# Designing a nanobody against a DUF1826 domain-containing protein

Target, a DUF1826 domain-containing protein from Alphaproteobacteria: MRIGPDFSAVAGAPRVVEGAGETVLHRIGDNKVALAIWHRESLAGLERWLDDLPADRLPVGHFIGPAACVPARLETFCDLAGAEASSERQAFVEDVARLARTFAALSGGPLIDLRLDAVAHDSCWRFHRDHVGYRLNATYRGPGTQWLPPEHSVRALRSQRRYRGPLNEMPRFAVGLFKGVVRAGVGAIVHRSPPVAGSGRTRLFLCVNEVPEDD

Starting nanobody, numbered sequentially along its chain: QVQLVESGGGSAQPGGSLRLSCAVSGSDFEIIALGWFRQAPGKQRELVARITSIGNRKNYADSVKGRFTISRDNGWNTVYLQSNSLKPEDSAVYYCNVYALNEEKERIVEYWGQGTQVTVSS

Computed backbone of the complex, before any changes:
Amino acid sequence: MRIGPDFSAVAGAPRVVEGAGETVLHRIGDNKVALAIWHRESLAGLERWLDDLPADRLPVGHFIGPAACVPARLETFCDLAGAEASSERQAFVEDVARLARTFAALSGGPLIDLRLDAVAHDSCWRFHRDHVGYRLNATYRGPGTQWLPPEHSVRALRSQRRYRGPLNEMPRFAVGLFKGVVRAGVGAIVHRSPPVAGSGRTRLFLCVNEVPEDD
Amino acid sequence: QVQLVESGGGSAQPGGSLRLSCAVSGSDFEIIALGWFRQAPGKQRELVARITSIGNRKNYADSVKGRFTISRDNGWNTVYLQSNSLKPEDSAVYYCNVYALNEEKERIVEYWGQGTQVTVSS
């Protein structure tokens, strides 16, 4: 995969765009943008359904393939988890499938790498940049991804759990579209999973990565 | 809203060529991706080729690489699929597929054509 000339970061300039419309995701095409956040209104009915599922019934899984296959794969994840068929389950599957198709259309590749995880530990608690091309994420249950204004990146990467500066959090259901190091170099946004260990809470989040291909 | 009209389908001999076209019309849209999918009887619809506006990148299914070429006009009003070295297994209904920004609804919307039949004789 090639890295284009727009990976040269402009020091001090904001590289994150946010909006209430899905169209904000297309802003990722701007060479100055490394993160686009689509703030979504509530997903009708899904919030309670997701919160009421026992942790061992949360749908999880990993799939690499065409976005068109995602509905069937998500149904399988739900069946294996024992999540009962319902209109809420159908709406969840369709939301994930829509995000997968939109990601594929924006990133262009014939395949996507989709992971749906349920996490009760601090697996990605360290501040980091992603080592991928494009990544889409959304949190369906529990706290959202924490991210940093670019001017605080060096301090956060250095101090890690001692970092006390500004820290942003993506709200529940918000969709983040990131350029990773492959596409943005040092301009990639530093972020982490929120700490959840010992809280009794299980985080459910979607992560969709661009599949690398030979150039 | 967006309207899609496919043309250029028909019959071909093995080794032959066809050029598919899809005219994209409508108002108040910005194209994100233009592409072609196909579906043979009893099979799932599959991506054949796509052009994305970000990076103006072209992507192809492995089964058509080196044989098919996707292109567009400068205005993003027409997408073409030049289908060379056709094989019987390329026989399918070919669908134009478009993702576009709908600024009025603040959404990204997917559109499909009606489909055009391609038949390659064995």

All structures and binding effects described here are predicted by computation, and none has been measured.

## Candidate 1

Problem: Say whether leucine in place of the binder's Ser53, in CDR2, raises binding.

Solution: It doesn't; predicted binding falls sharply. Ser53 hydrogen-bonds to the target's His26, which leucine's side chain cannot do. The variant has no reliable bound structure, so blaming that bond is an inference. The starting design remains the current lead.

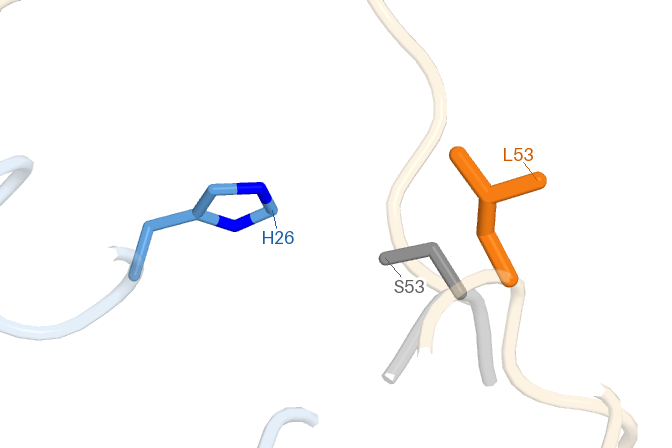
Leucine (orange) in place of Ser53 (gray), with the target's His26 (blue). The close-ups each come from a single predicted structure, whose polar contacts are dashed; the description keeps to bonds found in a majority of the models.

## Candidate 2

Problem: What is the likely effect of histidine in place of Arg107 and tyrosine in place of Glu110, both in the binder's CDR3?

Solution: Likely a large loss in binding, so neither is kept. Arg107 lies near the target's similarly charged Arg98, while Glu110 forms a salt bridge with the target's Arg101. Losing the bridge may outweigh any relief from repulsion, but the variant cannot be placed confidently, and the two effects cannot be separated.

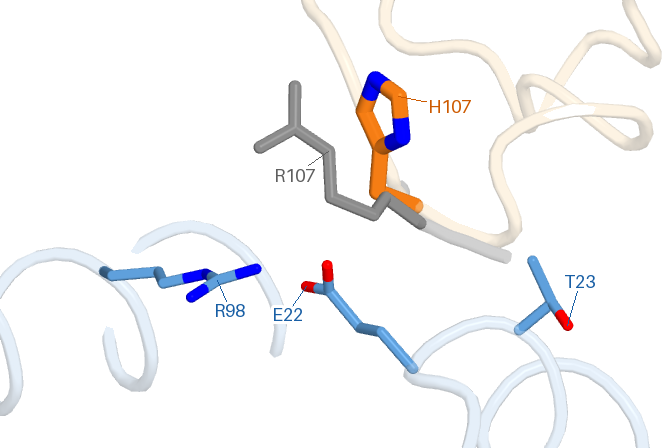
Histidine in place of Arg107, with the target's Glu22, Thr23 and Arg98.

## Candidate 3

Problem: With histidine in place of its CDR3 residue Ile108, is the binder a weaker or stronger partner?

Solution: Much weaker, the prediction suggests, so isoleucine stays. Ile108 rests against the target's Glu22, and its backbone hydrogen-bonds to target residues Glu22 and Arg98. A polar ring may fit poorly here, though no dependable complex emerges to show it.

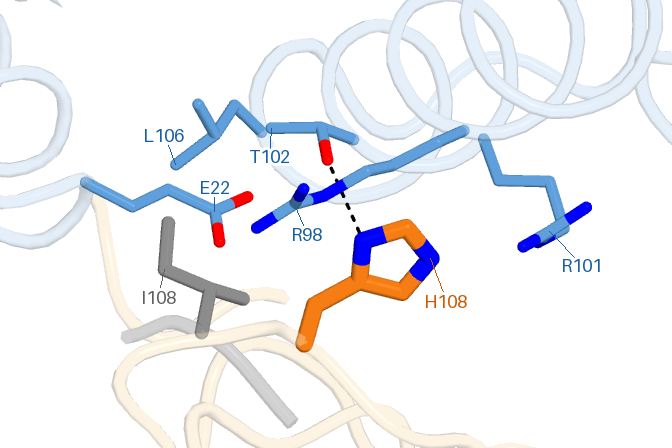
Histidine in place of Ile108, with target residues including Glu22 and Arg98.

## Candidate 4

Problem: Is threonine in place of the binder's Ile54, in CDR2, any cause for concern?

Solution: Yes, binding is predicted to worsen greatly, and the current lead stands. Ile54 lies against the target's His26 and Gly29. Smaller, more polar threonine probably covers that helical patch less well, although its placement is uncertain.

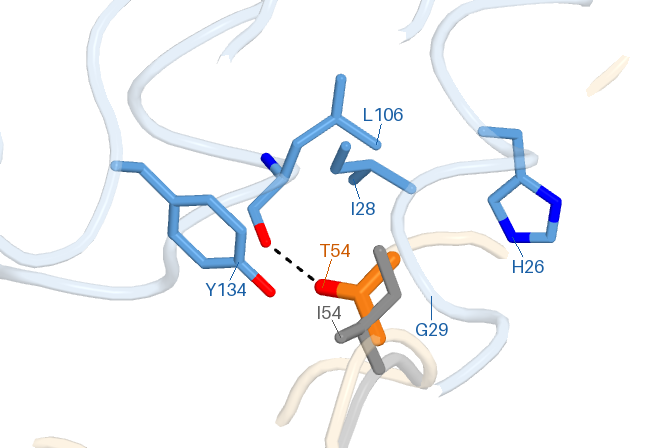
Threonine in place of Ile54, with target residues including His26 and Gly29.

## Candidate 5

Problem: Is binding tighter or looser with tyrosine in place of the binder's Ile108?

Solution: Far looser, by prediction, so tyrosine is dropped. As with histidine, no convincing bound arrangement appears. The space isoleucine occupies beside the target's Glu22 may not suit a flat ring.

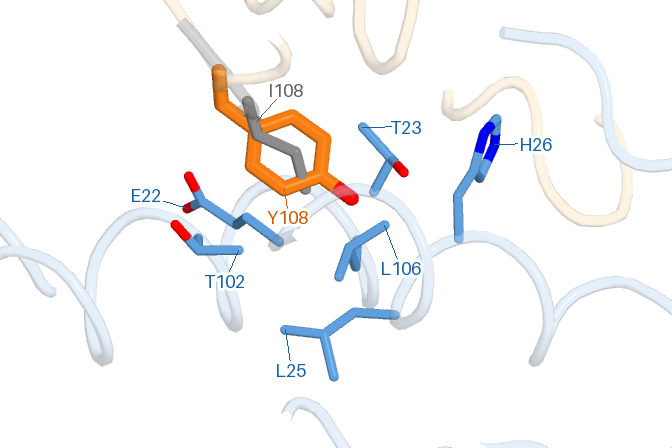
Tyrosine in place of Ile108, with target residues including Glu22, Thr23 and Thr102.

## Candidate 6

Problem: With phenylalanine in place of its Asp28 (CDR1) and isoleucine in place of its Leu101 (CDR3), does the binder hold on any differently?

Solution: Yes, it is predicted to hold on better, and this becomes the current lead. Position 28 makes no lasting target contact before or after, and Ile101 touches the target's Thr23 and His26 just as leucine does.

Elsewhere, the binder's Glu30 gains contact with target His26, while its Asn59 trades a hydrogen bond to target Gly108 for one to target Glu213. The CDR3 backbone gains a bond from Lys105 to target Thr23, but loses those from Glu106 to target Glu22 and from Ile108 to target Arg98. These mixed shifts offer no clear explanation, and neither substitution can take sole credit.

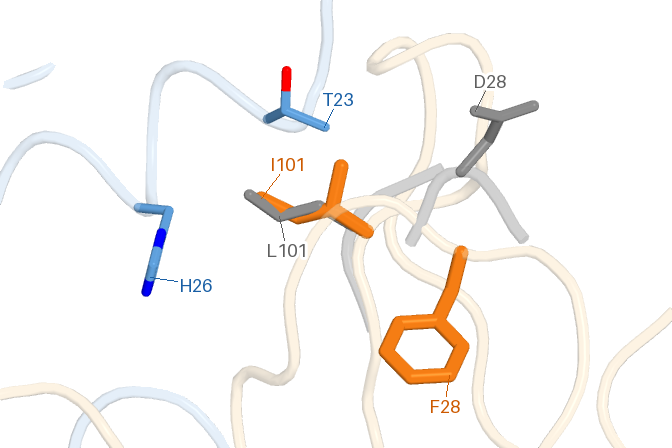
Isoleucine in place of Leu101 and phenylalanine in place of Asp28, with the target's Thr23 and His26.

## Candidate 7

Problem: Say whether serine in place of the binder's Ala33 (CDR1), with asparagine in place of its Tyr99 (CDR3), raises binding.

Solution: It doesn't; predicted binding is about flat, and the pair is set aside. Ser33 only grazes the target's Ala105, which alanine sits against. Asn99 keeps tyrosine's contact with Ala105 but misses target Arg101, and the binder's Thr52 leaves target Gly108. The contacts do not explain why these losses cost so little.

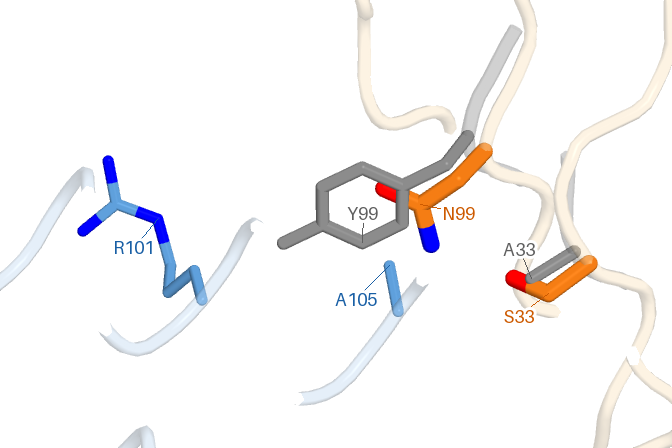
Asparagine in place of Tyr99 and serine in place of Ala33, with the target's Arg101 and Ala105.

## Candidate 8

Problem: What is the likely effect of valine in place of the binder's Ile108?

Solution: A steep loss in predicted binding, so the current lead stays. There, Ile108 touches the target's Glu22 and Thr23, whereas the valine variant has no trustworthy placement. Valine is only one carbon smaller; taken with the two ring substitutions, this suggests a need for isoleucine's particular size and shape.

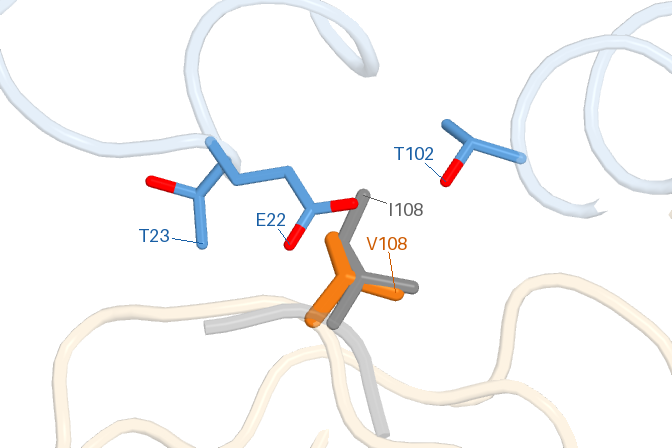
Valine in place of Ile108, with the target's Glu22, Thr23 and Thr102.

## Candidate 9

Problem: With phenylalanine in place of its Tyr99, is the binder a weaker or stronger partner?

Solution: Stronger, as modelled, and phenylalanine is carried forward. The ring still meets the target's Arg101 and Ala105, so the hydroxyl appears dispensable. The binder's Glu106 regains its backbone bond to target Glu22, and its Asn59 again bonds to target Gly108 instead of Glu213. Packing is lost between binder Arg50 and target Gly108, and between Asn59 and target Gly109.

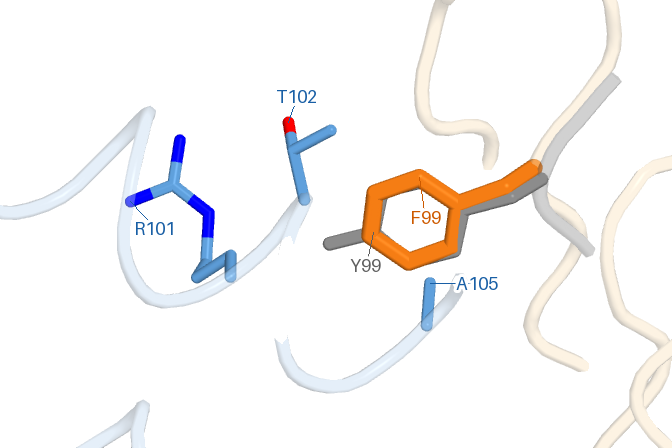
Phenylalanine in place of Tyr99, with the target's Arg101, Thr102 and Ala105.

## Candidate 10

Problem: Is glutamate in place of the binder's Gly55, in CDR2, any cause for concern?

Solution: No, it is expected to enhance binding, and it joins the current lead. Glycine makes no consistent target contact, whereas glutamate hydrogen-bonds to the target's Tyr134 and forms a salt bridge with its Arg183. The binder's Arg57 also gains a salt bridge with target Glu213. The new negative charge may additionally ease repulsion between Arg57 and Arg183.

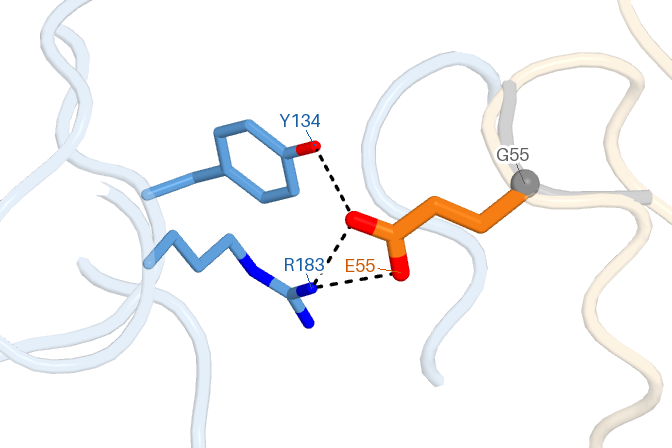
Glutamate in place of Gly55, with the target's Tyr134 and Arg183.

## Candidate 11

Problem: Is binding tighter or looser with lysine in place of the binder's Arg57, in CDR2?

Solution: Neither, really, according to the prediction, so the current lead is unchanged. Lysine keeps the salt bridge with target Glu210 and remains near target Arg183. It gives up the bridge to target Glu213 and a hydrogen bond to the backbone of target Ser107, suggesting that those add little overall.

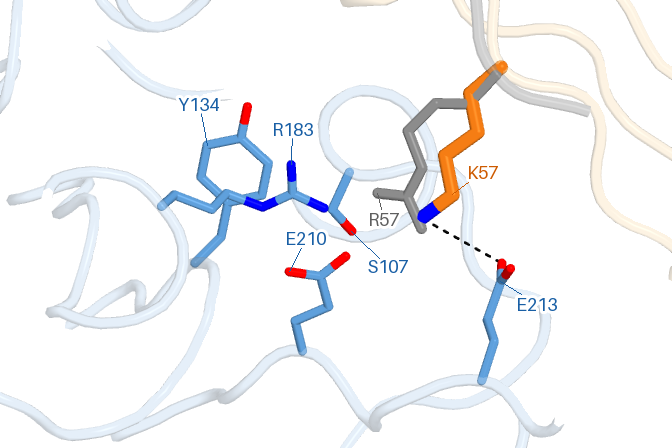
Lysine in place of Arg57, with target residues including Ser107, Glu210 and Glu213.

## Candidate 12

Problem: With tyrosine in place of its Ile101, does the binder hold on any differently?

Solution: Yes, its predicted hold weakens, so isoleucine remains. Tyrosine keeps contact with the target's Thr23 but loses His26. The binder's Glu30 gains a hydrogen bond to that histidine and its Ile32 reaches target Ala105, yet binder residues Asn59, Lys105 and Glu106 lose hydrogen bonds. The bulky ring may push CDR3 out of position.

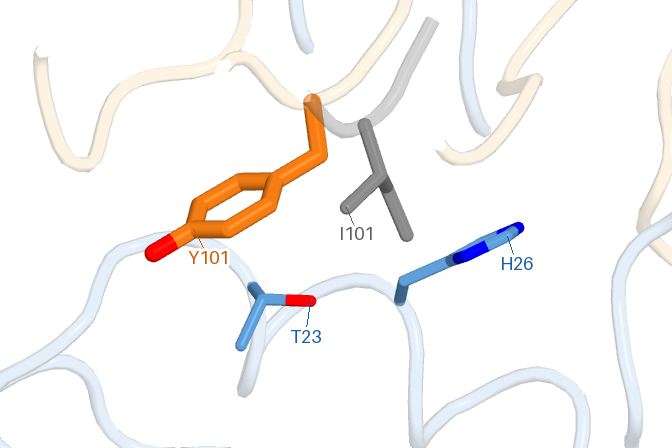
Tyrosine in place of Ile101, with the target's Thr23 and His26.

## Candidate 13

Problem: Say whether leucine in place of the binder's Glu30 (CDR1), with leucine in place of its Ile108, raises binding.

Solution: It doesn't; computed binding drops heavily, and both are discarded. Position 30 moves from the target's His26 to its Arg2 and Pro5. Leu108 retains the contacts with target Glu22 but loses Thr23, and the binder's Phe99 shifts from target Arg101 to Thr102. This fits the sensitivity of position 108, although either substitution could be responsible.

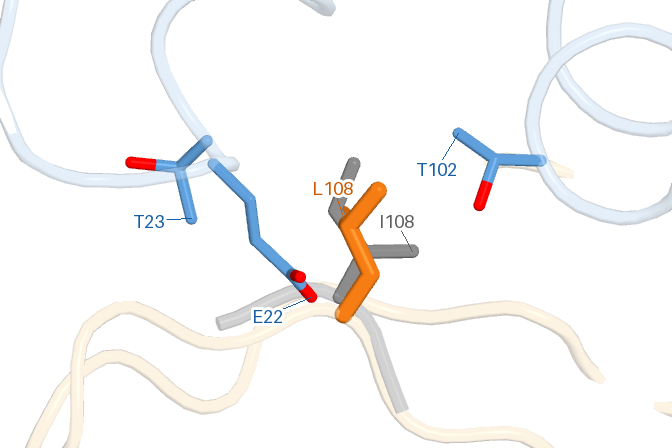
Leucine in place of Ile108, with the target's Glu22, Thr23 and Thr102.

## Candidate 14

Problem: What is the likely effect of isoleucine in place of the binder's Phe99?

Solution: A large loss in binding is expected, so phenylalanine stays. Isoleucine touches the target's Ala105 but no longer its Arg101. The binder's Ala33 loses Ala105, and its Lys105 and Glu106 lose their backbone bonds. Asparagine also misses Arg101 in candidate 7, at little cost, so the trouble here may be isoleucine's branching near the backbone, which could distort CDR3.

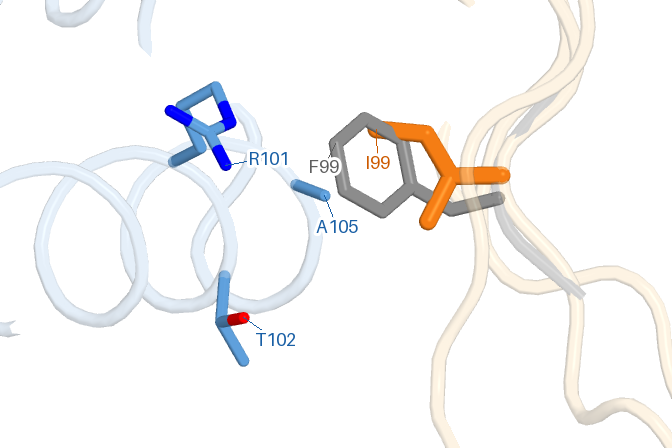
Isoleucine in place of Phe99, with the target's Arg101, Thr102 and Ala105.

## Candidate 15

Problem: With valine in place of its Ile32 (CDR1) and lysine in place of its Arg57, is the binder a weaker or stronger partner?

Solution: Stronger, by prediction, and both enter the current lead. Valine keeps isoleucine's contacts with the target's His26 and Leu106. Lysine again retains target Glu210 while releasing Ser107 and Glu213. Since lysine alone is about neutral, the gain probably comes from valine or from the combination, but the contacts do not show why.

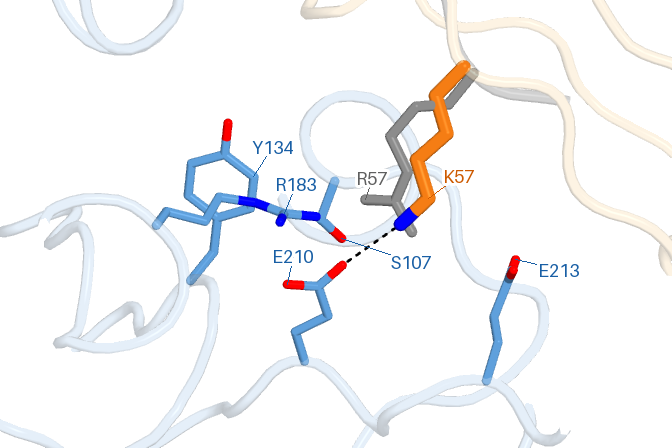
Lysine in place of Arg57, with target residues including Arg183, Glu210 and Glu213.

## Candidate 16

Problem: Is tyrosine in place of the binder's Val32, with serine in place of its Glu55, any cause for concern?

Solution: Yes, binding is predicted to worsen severely, and neither is adopted. Tyrosine adds target Thr102 and Ala105 to valine's contacts, but serine loses glutamate's links to target Tyr134 and Arg183. The binder's Ser53 and Lys105 lose their hydrogen bonds and its Lys57 loses the salt bridge, although its Ile108 regains a backbone bond to target Arg98. Crowding by the ring, the missing charge, or both may be responsible.

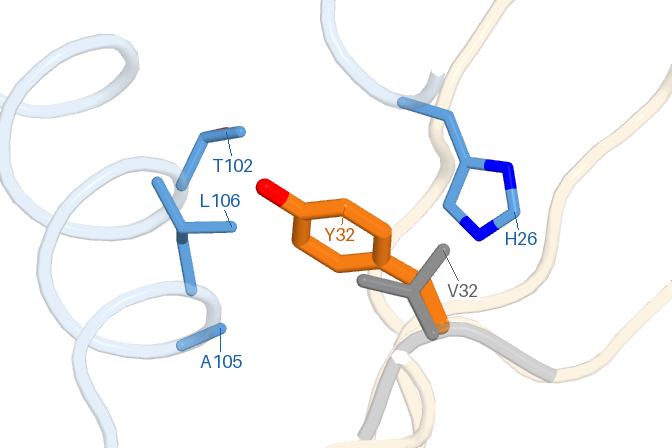
Tyrosine in place of Val32, with the target's His26, Thr102, Ala105 and Leu106.

## The final design

Candidate 15 is the best overall and is predicted to bind far better than the starting nanobody. It carries Phe28, Val32, Glu55, Lys57, Phe99 and Ile101, and its interface is modelled with confidence.

Final sequence: QVQLVESGGGSAQPGGSLRLSCAVSGSFFEIVALGWFRQAPGKQRELVARITSIENKKNYADSVKGRFTISRDNGWNTVYLQSNSLKPEDSAVYYCNVFAINEEKERIVEYWGQGTQVTVSS

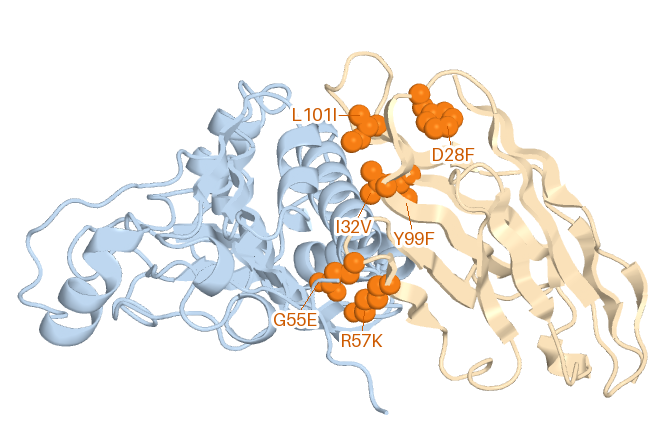
The final complex, with the target in pale blue, the binder in pale orange and the side chains that differ from the start as orange spheres.

## What this target wants from a binder

Around the target's helical stretch from Glu22 to Gly29, the predictions favor compact, nonpolar binder side chains: valine at 32 and isoleucine at 54, 101 and 108. They also favor serine at 53, which hydrogen-bonds to target His26. Against the target's Arg101 and Ala105, phenylalanine does best of the residues tried at binder position 99.

At the charged patch, the predictions favor glutamate at binder position 55, facing target Tyr134 and Arg183, and accept lysine or arginine at 57, facing target Glu210. The salt bridge from binder Glu110 to target Arg101 seems worth preserving, though it is never tested alone.

The predictions argue against leucine at binder position 53, threonine at 54, isoleucine at 99, tyrosine at 101, and tyrosine at 32 paired with serine at 55. Every candidate that alters Ile108 is predicted to bind much worse, even with a replacement as similar as valine.